The target was a putative lipoprotein from Cellvibrionales.

Target sequence: MRKHRAITMLLAAISWSCSSQLHADCLAPDAVLKLDATYEEALRIGDVKLLDSLLAPEYSWVHNLASLTEDKTGLLARLQKPGEIPKARRSHDIRSHRLGDTVVLQGLSSVEKWNPDGKTYRTSRYQFMRTYVRVGETCQLLGVQTMKVWSSDGQ

Starting minibinder sequence: GLTALEEVIAYVVEEVARTGRYSKAEARRLLREMIREVAEDDFDINAFLEGLSPEEREQVAQRMLAQFQRYLEEYARRQGQ

Computed backbone of the complex, before any changes:
Amino acid sequence: MRKHRAITMLLAAISWSCSSQLHADCLAPDAVLKLDATYEEALRIGDVKLLDSLLAPEYSWVHNLASLTEDKTGLLARLQKPGEIPKARRSHDIRSHRLGDTVVLQGLSSVEKWNPDGKTYRTSRYQFMRTYVRVGETCQLLGVQTMKVWSSDGQ
Amino acid sequence: GLTALEEVIAYVVEEVARTGRYSKAEARRLLREMIREVAEDDFDINAFLEGLSPEEREQVAQRMLAQFQRYLEEYARRQGQ
Repeated sequence: MRKHRAITMLLAAISWSCSSQLHADCLAPDAVLKLDATYEEALRIGDVKLLDSLLAPEYSWVHNLASLTEDKTGLLARLQKPGEIPKARRSHDIRSHRLGDTVVLQGLSSVEKWNPDGKTYRTSRYQFMRTYVRVGETCQLLGVQTMKVWSSDGQ
Repeated sequence: GLTALEEVIAYVVEEVARTGRYSKAEARRLLREMIREVAEDDFDINAFLEGLSPEEREQVAQRMLAQFQRYLEEYARRQGQ
């Protein structure tokens, strides 16, 4: 029995585990923030192909109005219709909370939309909670809740 | 015929007008203003409502009524009432 082979196998297992976590961790702080920025832009331009890959099958968005709940099918169908593209959507002031394969992002989303004159815009700001879950080697957005906290049109 | 959204609006307006504090016309105007302010603008409320069961649509109408009643309380405060 060779003791140096047992030590080598233990070190290799530790190295493999560390390497796997570093490369496969789509919930790492910078990675999940980039994923969230991708979600915001996909929402803005109506990128249904990207959203289809990003959203969990059980995705749910609880909206501010009457706590209306929109699922994945509803969101993708809505975004396939012709509509106005917001001037901007930005997530900012984000804090994250992680437990294992789950990250909850809490922050602000500022949405700028053109007024009918095509020259001025209005801003609405929402506090959000967004839950990202690692499933295998990918991360998916499972749940969103938004609450309107401010608008340039009044409150 | 009325759309699903128009039916919900009519229900909420009737309930608020029943108090006697607002006319139906004023309640409708204020409700549409609230919806414009609080909805995320691209959300197609009518299409969403048409996909609901009658029971689910009634639940939405009740939640919208409750939200509107809170909105009107704030509106009345701003008017000095």

All structures and effects described here came from structure prediction rather than measurement, and real binding may differ.

Round 1 changed V to A at position 60, in the binder's helix 4. The edit seemed to help predicted binding, and the variant became the parent. V60 had packed against the target's L68, which alanine only grazed. Elsewhere, binder D41 and E50 gained salt bridges to target K148 and K81, while a few other contacts lapsed. The smaller side chain may have let the binder settle differently.

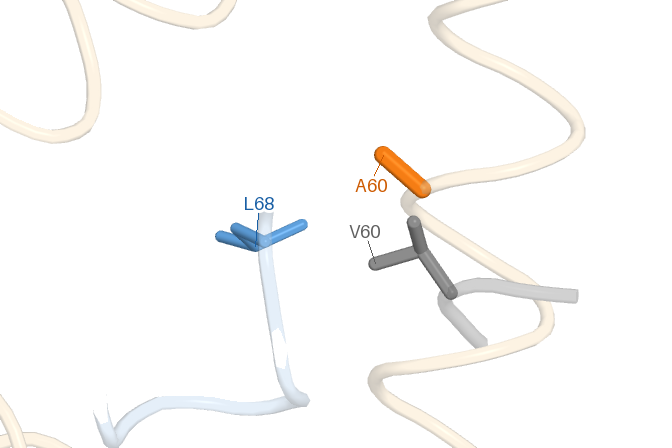
V to A at position 60 beside target L68, with the old side chain gray, the new one orange and target residues blue. Only one of the repeated predictions is pictured each time, with dashes for its possible hydrogen bonds; only those that persist from model to model count as bonds in the text.

Round 2 changed R to P at position 36, F to Y at 43 and A to Y at 60. Modelled against the target, the variant showed a large loss in affinity and no reliable placement. In the parent, R36 had formed a backbone hydrogen bond with target K148 and a salt bridge with D153, and F43 had rested on target H63, L68 and R78. Proline removed that charge and could have distorted helix 2, though either tyrosine might also have fitted poorly.

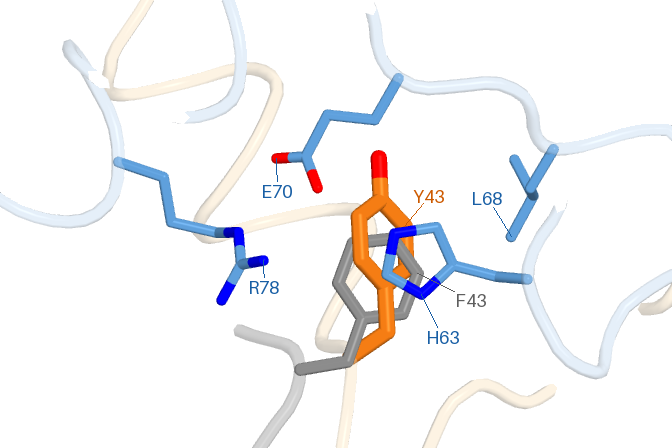
F to Y at position 43, with target H63, L68, E70 and R78.

Round 3 changed R to K at position 36, A to I at 47 and M to R at 64. The binder's predicted hold loosened greatly, and its position became uncertain. A47 had lain against target R78, and M64 against target L65. Putting a charge beside that leucine was a plausible cost, but it was not tested alone.

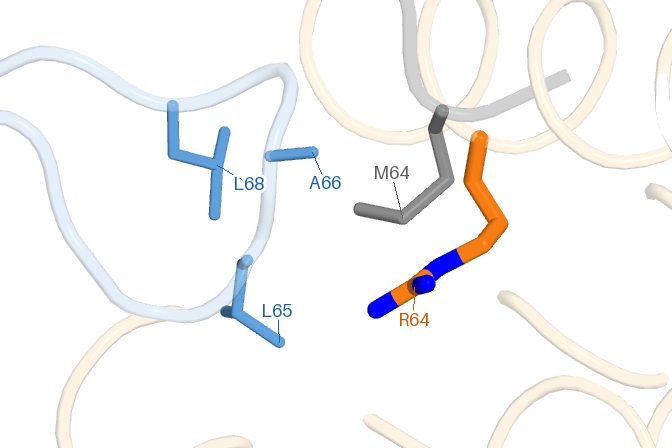
M to R at position 64, with target L65, A66 and L68.

Round 4 changed D to S at position 42 and R to E at 63. Versus the parent, the variant was predicted to be a much weaker binder. D42, in the loop between helices 2 and 3, had touched target P86 and paired with R89, whereas serine made only a backbone hydrogen bond to target R78. E63 packed on target A66, but binder E50 lost its salt bridge to target K81. Losing these charge pairs may have outweighed the added packing.

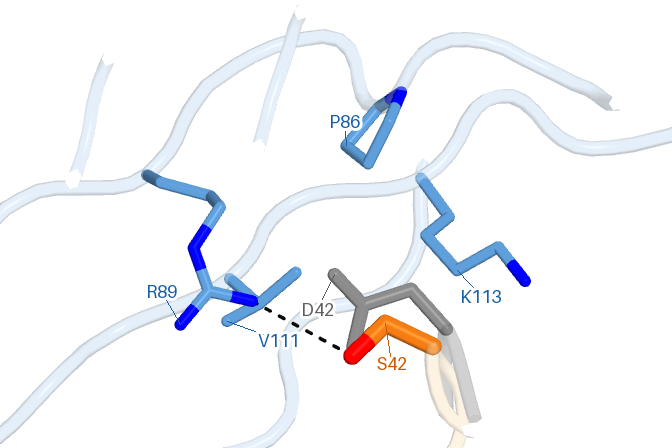
D to S at position 42, with target P86, R89, V111 and K113.

Round 5 changed A to P at position 39, in the same loop. The variant was expected to bind far more weakly than the parent, and no trustworthy complex emerged. A39 had nestled against target L65. Proline restricts the backbone and lacks an amide hydrogen, so it probably disfavored the shape the loop needed.

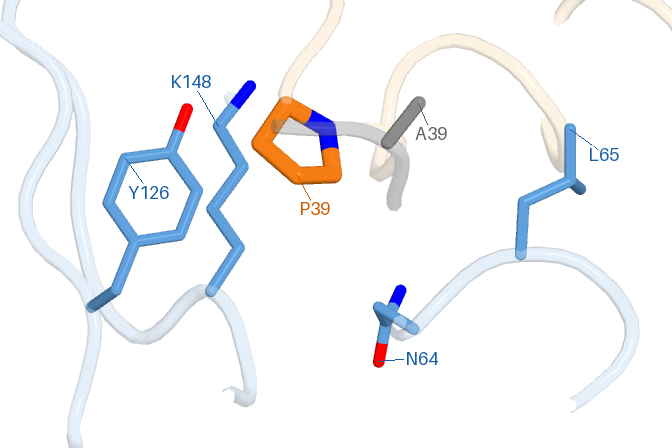
A to P at position 39, with target N64, L65, Y126 and K148.

Round 6 changed E to I at position 37 and F to I at 43. For predicted binding, the pair was detrimental. Position 37 traded contact with target Q155 for a backbone hydrogen bond to K148. F43 had spanned target H63, L68 and R78, but isoleucine reached only H63, suggesting that it covered this patch less well than a flat ring.

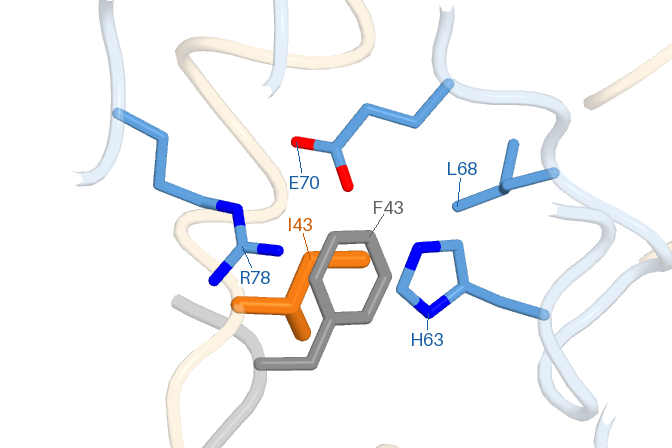
F to I at position 43, with target H63, L68, E70 and R78.

Round 7 changed D to S at position 41, F to L at 43 and Q to I at 67. The edits seemed to hurt predicted binding badly, leaving the docking unresolved. D41 had hydrogen bonded to target K113, S124 and Y126 and formed a salt bridge with K148, while Q67 had bonded to the backbone of target A66. The variant gave up a charge, an aromatic ring and an amide at once, so the cause could not be singled out.

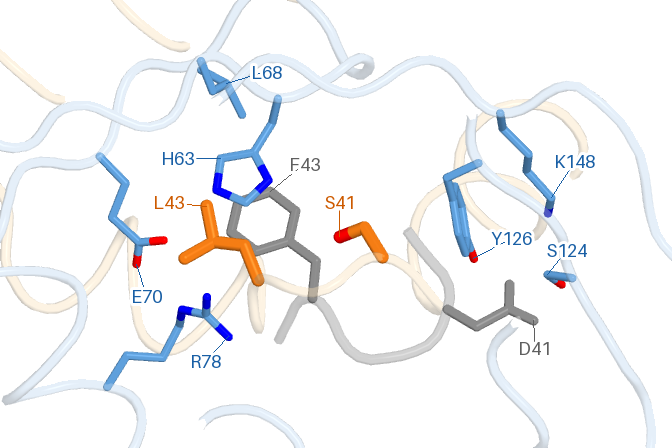
D to S at position 41 and F to L at 43, laid onto the parent's pose, with target H63, L68, R78, S124, Y126 and K148.

Round 8 changed E to D at position 40 and A to D at 47. Modelled against the target, the variant showed a gain in affinity, and it became the parent. The shorter D40 gave up hydrogen bonds to target H63 and T146 but stayed against Y126. D47, in helix 3, took over the salt bridge to target K81 from binder E50. Binder A39 also gained a backbone hydrogen bond to target K148, and D42 paired with target K113. The acidic loop may have fitted these lysines better, though neither edit was isolated.

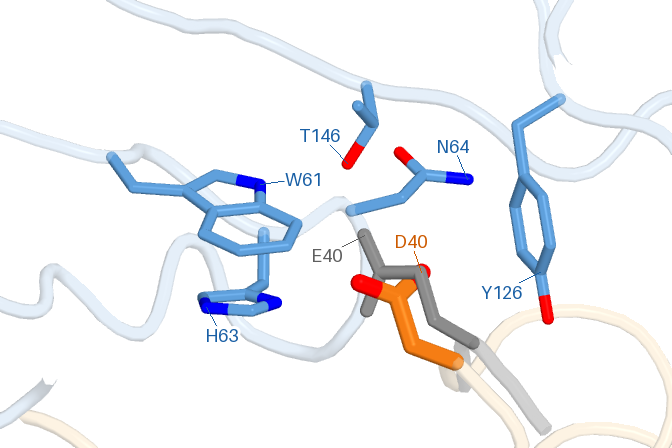
E to D at position 40, with target W61, H63, N64, Y126 and T146.

Round 9 changed A to L at position 39, L to Y at 49 and Q to N at 67. The predicted hold on the target loosened sharply, with no dependable binding mode. A39 had sat against target L65, and L49 had brushed L68, so larger residues may have crowded them. Asparagine may also have been too short to keep Q67's hydrogen bonds to the target backbone at N64 and A66.

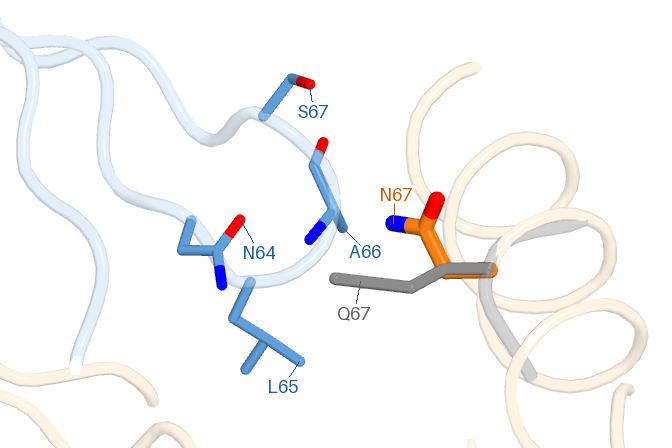
Q to N at position 67, laid onto the parent's pose, with target N64, L65, A66 and S67.

Round 10 changed V to I at position 38, D to P at 47 and A to M at 60. Versus the parent, the variant was probably a far weaker binder in the model. I38 kept target L65 but lost N64, and proline removed the salt bridge to target K81 while possibly straining helix 3. M60 added packing on target A66 and L68, which did not rescue the combination.

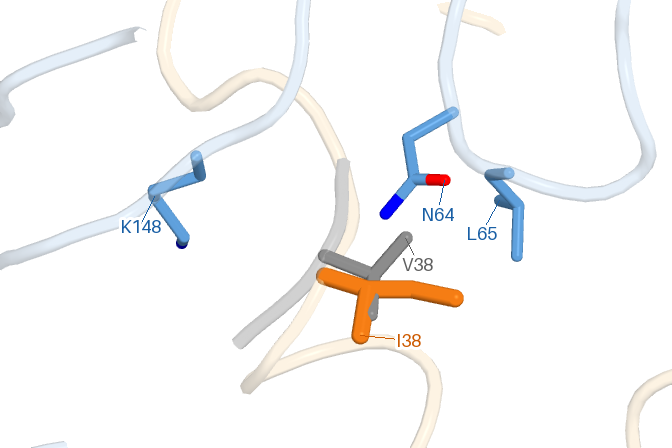
V to I at position 38, with target N64, L65 and K148.

Round 11 changed E to Q at position 33, F to I at 48 and G to R at 51. The variant was predicted to bind more strongly than the parent, and replaced it. Position 33 had no lasting target contact either way. In helix 3, I48 kept target L68 and E70 and exchanged T69 for H63, while R51 reached target T73 and G74, where glycine had made no steady contact. Binder D42 also settled against target V111 and K113 and hydrogen bonded to Y126. The wider footprint plausibly helped, but credit belonged to the edits as a set.

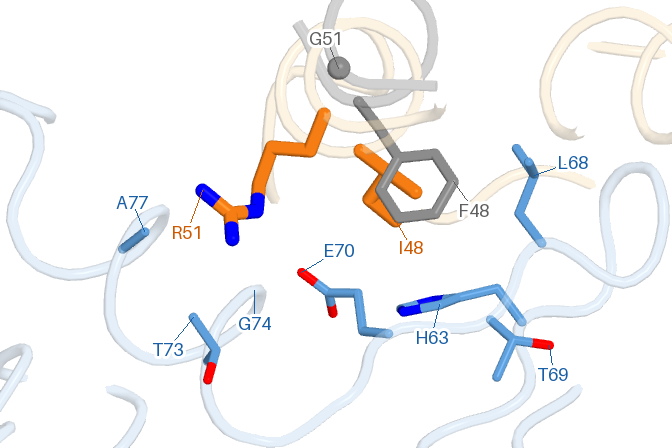
F to I at position 48 and G to R at 51, with target H63, L68, T69, E70, T73 and G74.

Round 12 changed E to Q at position 37, A to V at 39 and D to S at 41. As far as predicted binding went, the set was strongly detrimental. Q37 touched target Q155, and V39 kept target L65 but lost the backbone bond to K148. Serine merely grazed target K113, leaving none of D41's hydrogen bonds or its salt bridge, which was likely part of the cost.

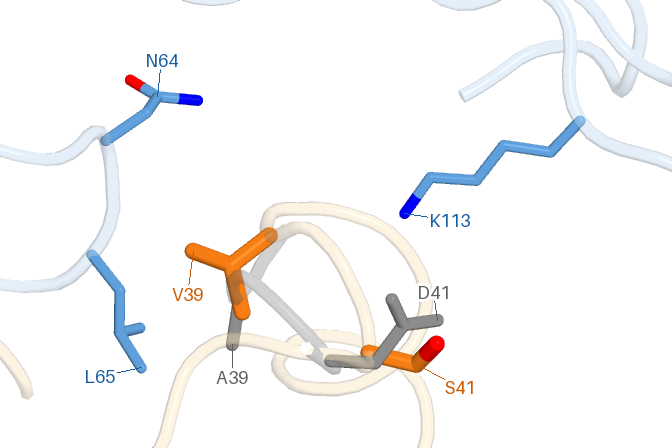
D to S at position 41 and A to V at 39, with the parent laid onto the new pose near target N64, L65 and K113.

Round 13 changed E to R at position 37, in helix 2. The edit seemed to do little to predicted binding, and the parent was kept. Glutamate had only skimmed target K148, and arginine skimmed K148 and Q155. Such loose contact could explain why reversing the charge hardly mattered.

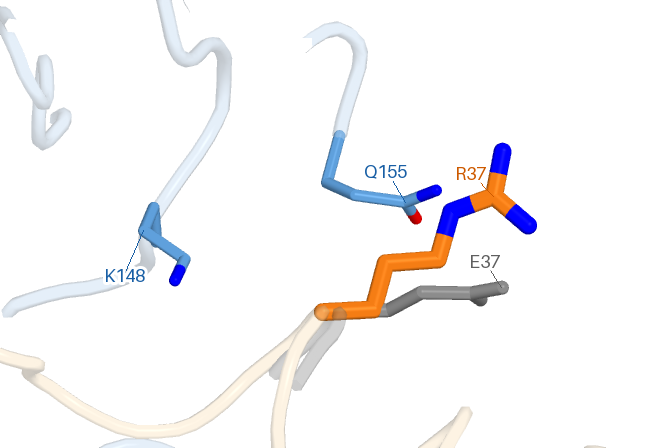
E to R at position 37, with target K148 and Q155.

Round 14 changed D to S at position 41. Modelled against the target, the variant showed a loss in affinity. The binder shifted, and serine met target W61 and R78 instead of K113, S124, Y126 and K148. Binder A39 also lost target L65 and K148. Tested alone, this edit suggested that the aspartate held the loop in register on the target's strands, where an uncharged hydroxyl could not.

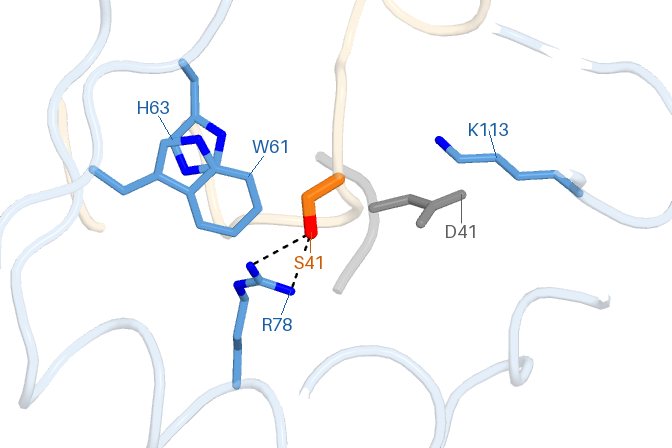
D to S at position 41, with the parent laid onto the new pose near target W61, H63, R78 and K113.

Round 15 changed E to L at position 37. The binder's predicted hold was essentially unchanged, and the parent stayed. Like glutamate, leucine made only glancing contact with target K148, and it also brushed Q155. The site appeared too peripheral to reward a hydrophobic side chain.

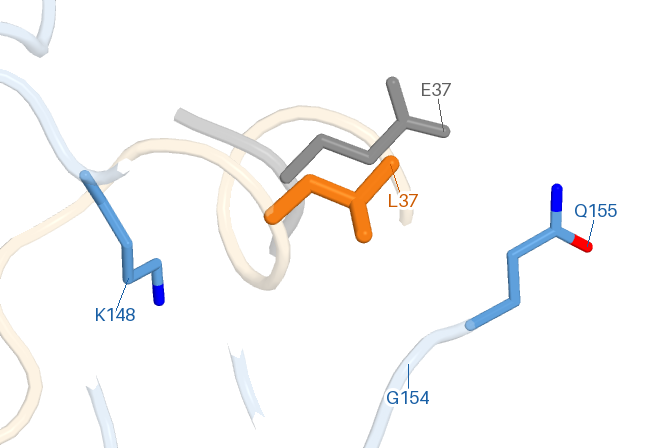
E to L at position 37, with target K148, G154 and Q155.

Round 16 changed E to V at position 37, D to E at 40 and F to H at 43. Versus the parent, the variant was predicted to be the weaker binder. V37 made only light contacts. E40 reached target W61 and T146, but neighboring D41 lost hydrogen bonds to target S124 and Y126, and histidine kept none of F43's packing on target H63 and R78. Given the tolerance at 37, the two loop edits were the likelier cause.

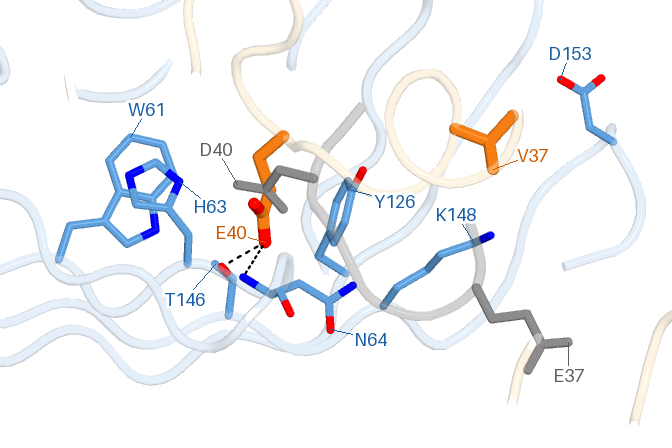
D to E at position 40 and E to V at 37, with target W61, H63, N64, Y126, T146, K148 and D153.

Round 17 changed V to Q at position 38, D to L at 42 and I to Y at 48. The variant was expected to show much weaker binding than the parent. Q38 exchanged packing on target L65 for a backbone bond to N64. L42 left target V111, K113 and Y126 for R78 and P86, and Y48 moved from target H63 and E70 toward T69. Binder R36 and A39 lost their backbone bonds to target K148, suggesting that the loop had been pulled out of place.

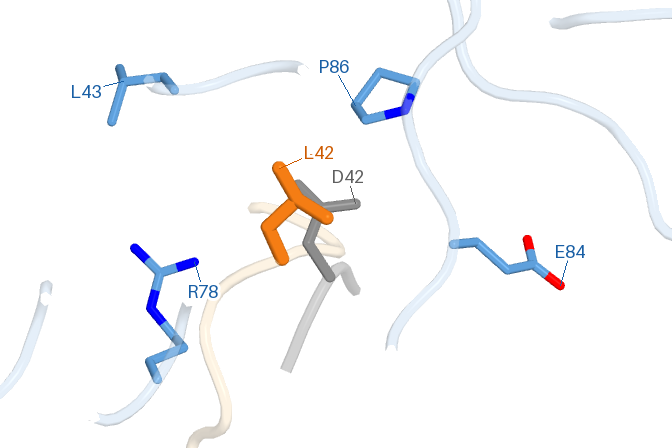
D to L at position 42, with the parent laid onto the new pose near target R78, E84 and P86.

Round 18 changed L to H at position 52, just after helix 3. For predicted binding, the edit was highly detrimental. Leucine had scarcely touched target L68, and histidine scarcely touched L68 and T69, so direct contacts did not explain the drop. Binder R36 and A39 lost their bonds to target K148, perhaps because the leucine had supported the binder's own packing.

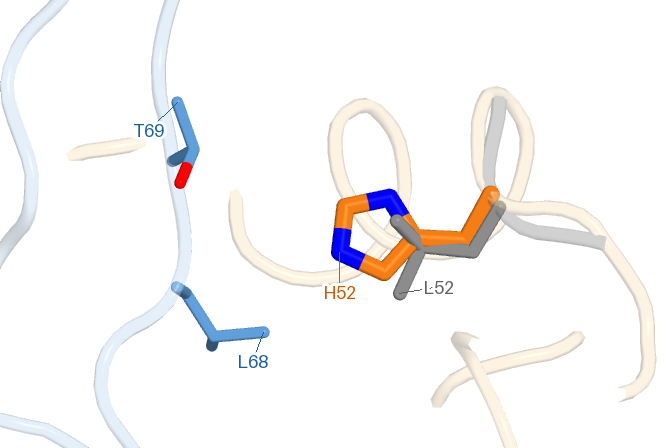
L to H at position 52, with the parent laid onto the new pose near target L68 and T69.

The best design was the round 11 variant, which had a confidently modelled interface and was predicted to bind far better than the start. It carried E to Q at position 33, E to D at 40, A to D at 47, F to I at 48, G to R at 51 and V to A at 60.

Final sequence: GLTALEEVIAYVVEEVARTGRYSKAEARRLLRQMIREVADDDFDINDILERLSPEEREQAAQRMLAQFQRYLEEYARRQGQ

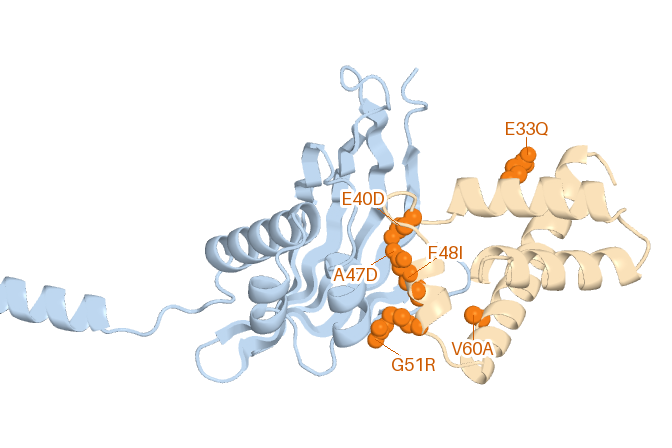
The final complex, with the target pale blue, the binder pale orange and side chains that differ from the start as orange spheres.

Overall, the predictions favored a short-sided acidic loop against the target's strands. Binder D41 had the clearest support, engaging target K113, S124, Y126 and K148, with D40 and D42 flanking it against Y126. A small A39 sat on target L65, and an aromatic F43 covered target H63 and R78.

The target's exposed leucines were matched by hydrophobic side chains: binder I35, V38 and M64 on L65, and I45, I48 and L49 on L68. Binder R63 and Q67 supplied hydrogen bonds to that target loop's backbone. An acid at 47 facing target K81 and an arginine at 51 reaching T73 and G74 were also favored, though only as parts of combined edits. Position 60 did best small, and position 37 accepted acidic, basic or hydrophobic residues.

The predictions argued most directly against proline at 39, serine at 41 and histidine at 52. Variants that replaced D42 or F43, enlarged A39 or shortened Q67 or made it hydrophobic also fared poorly, but always alongside other edits, so those warnings were less certain.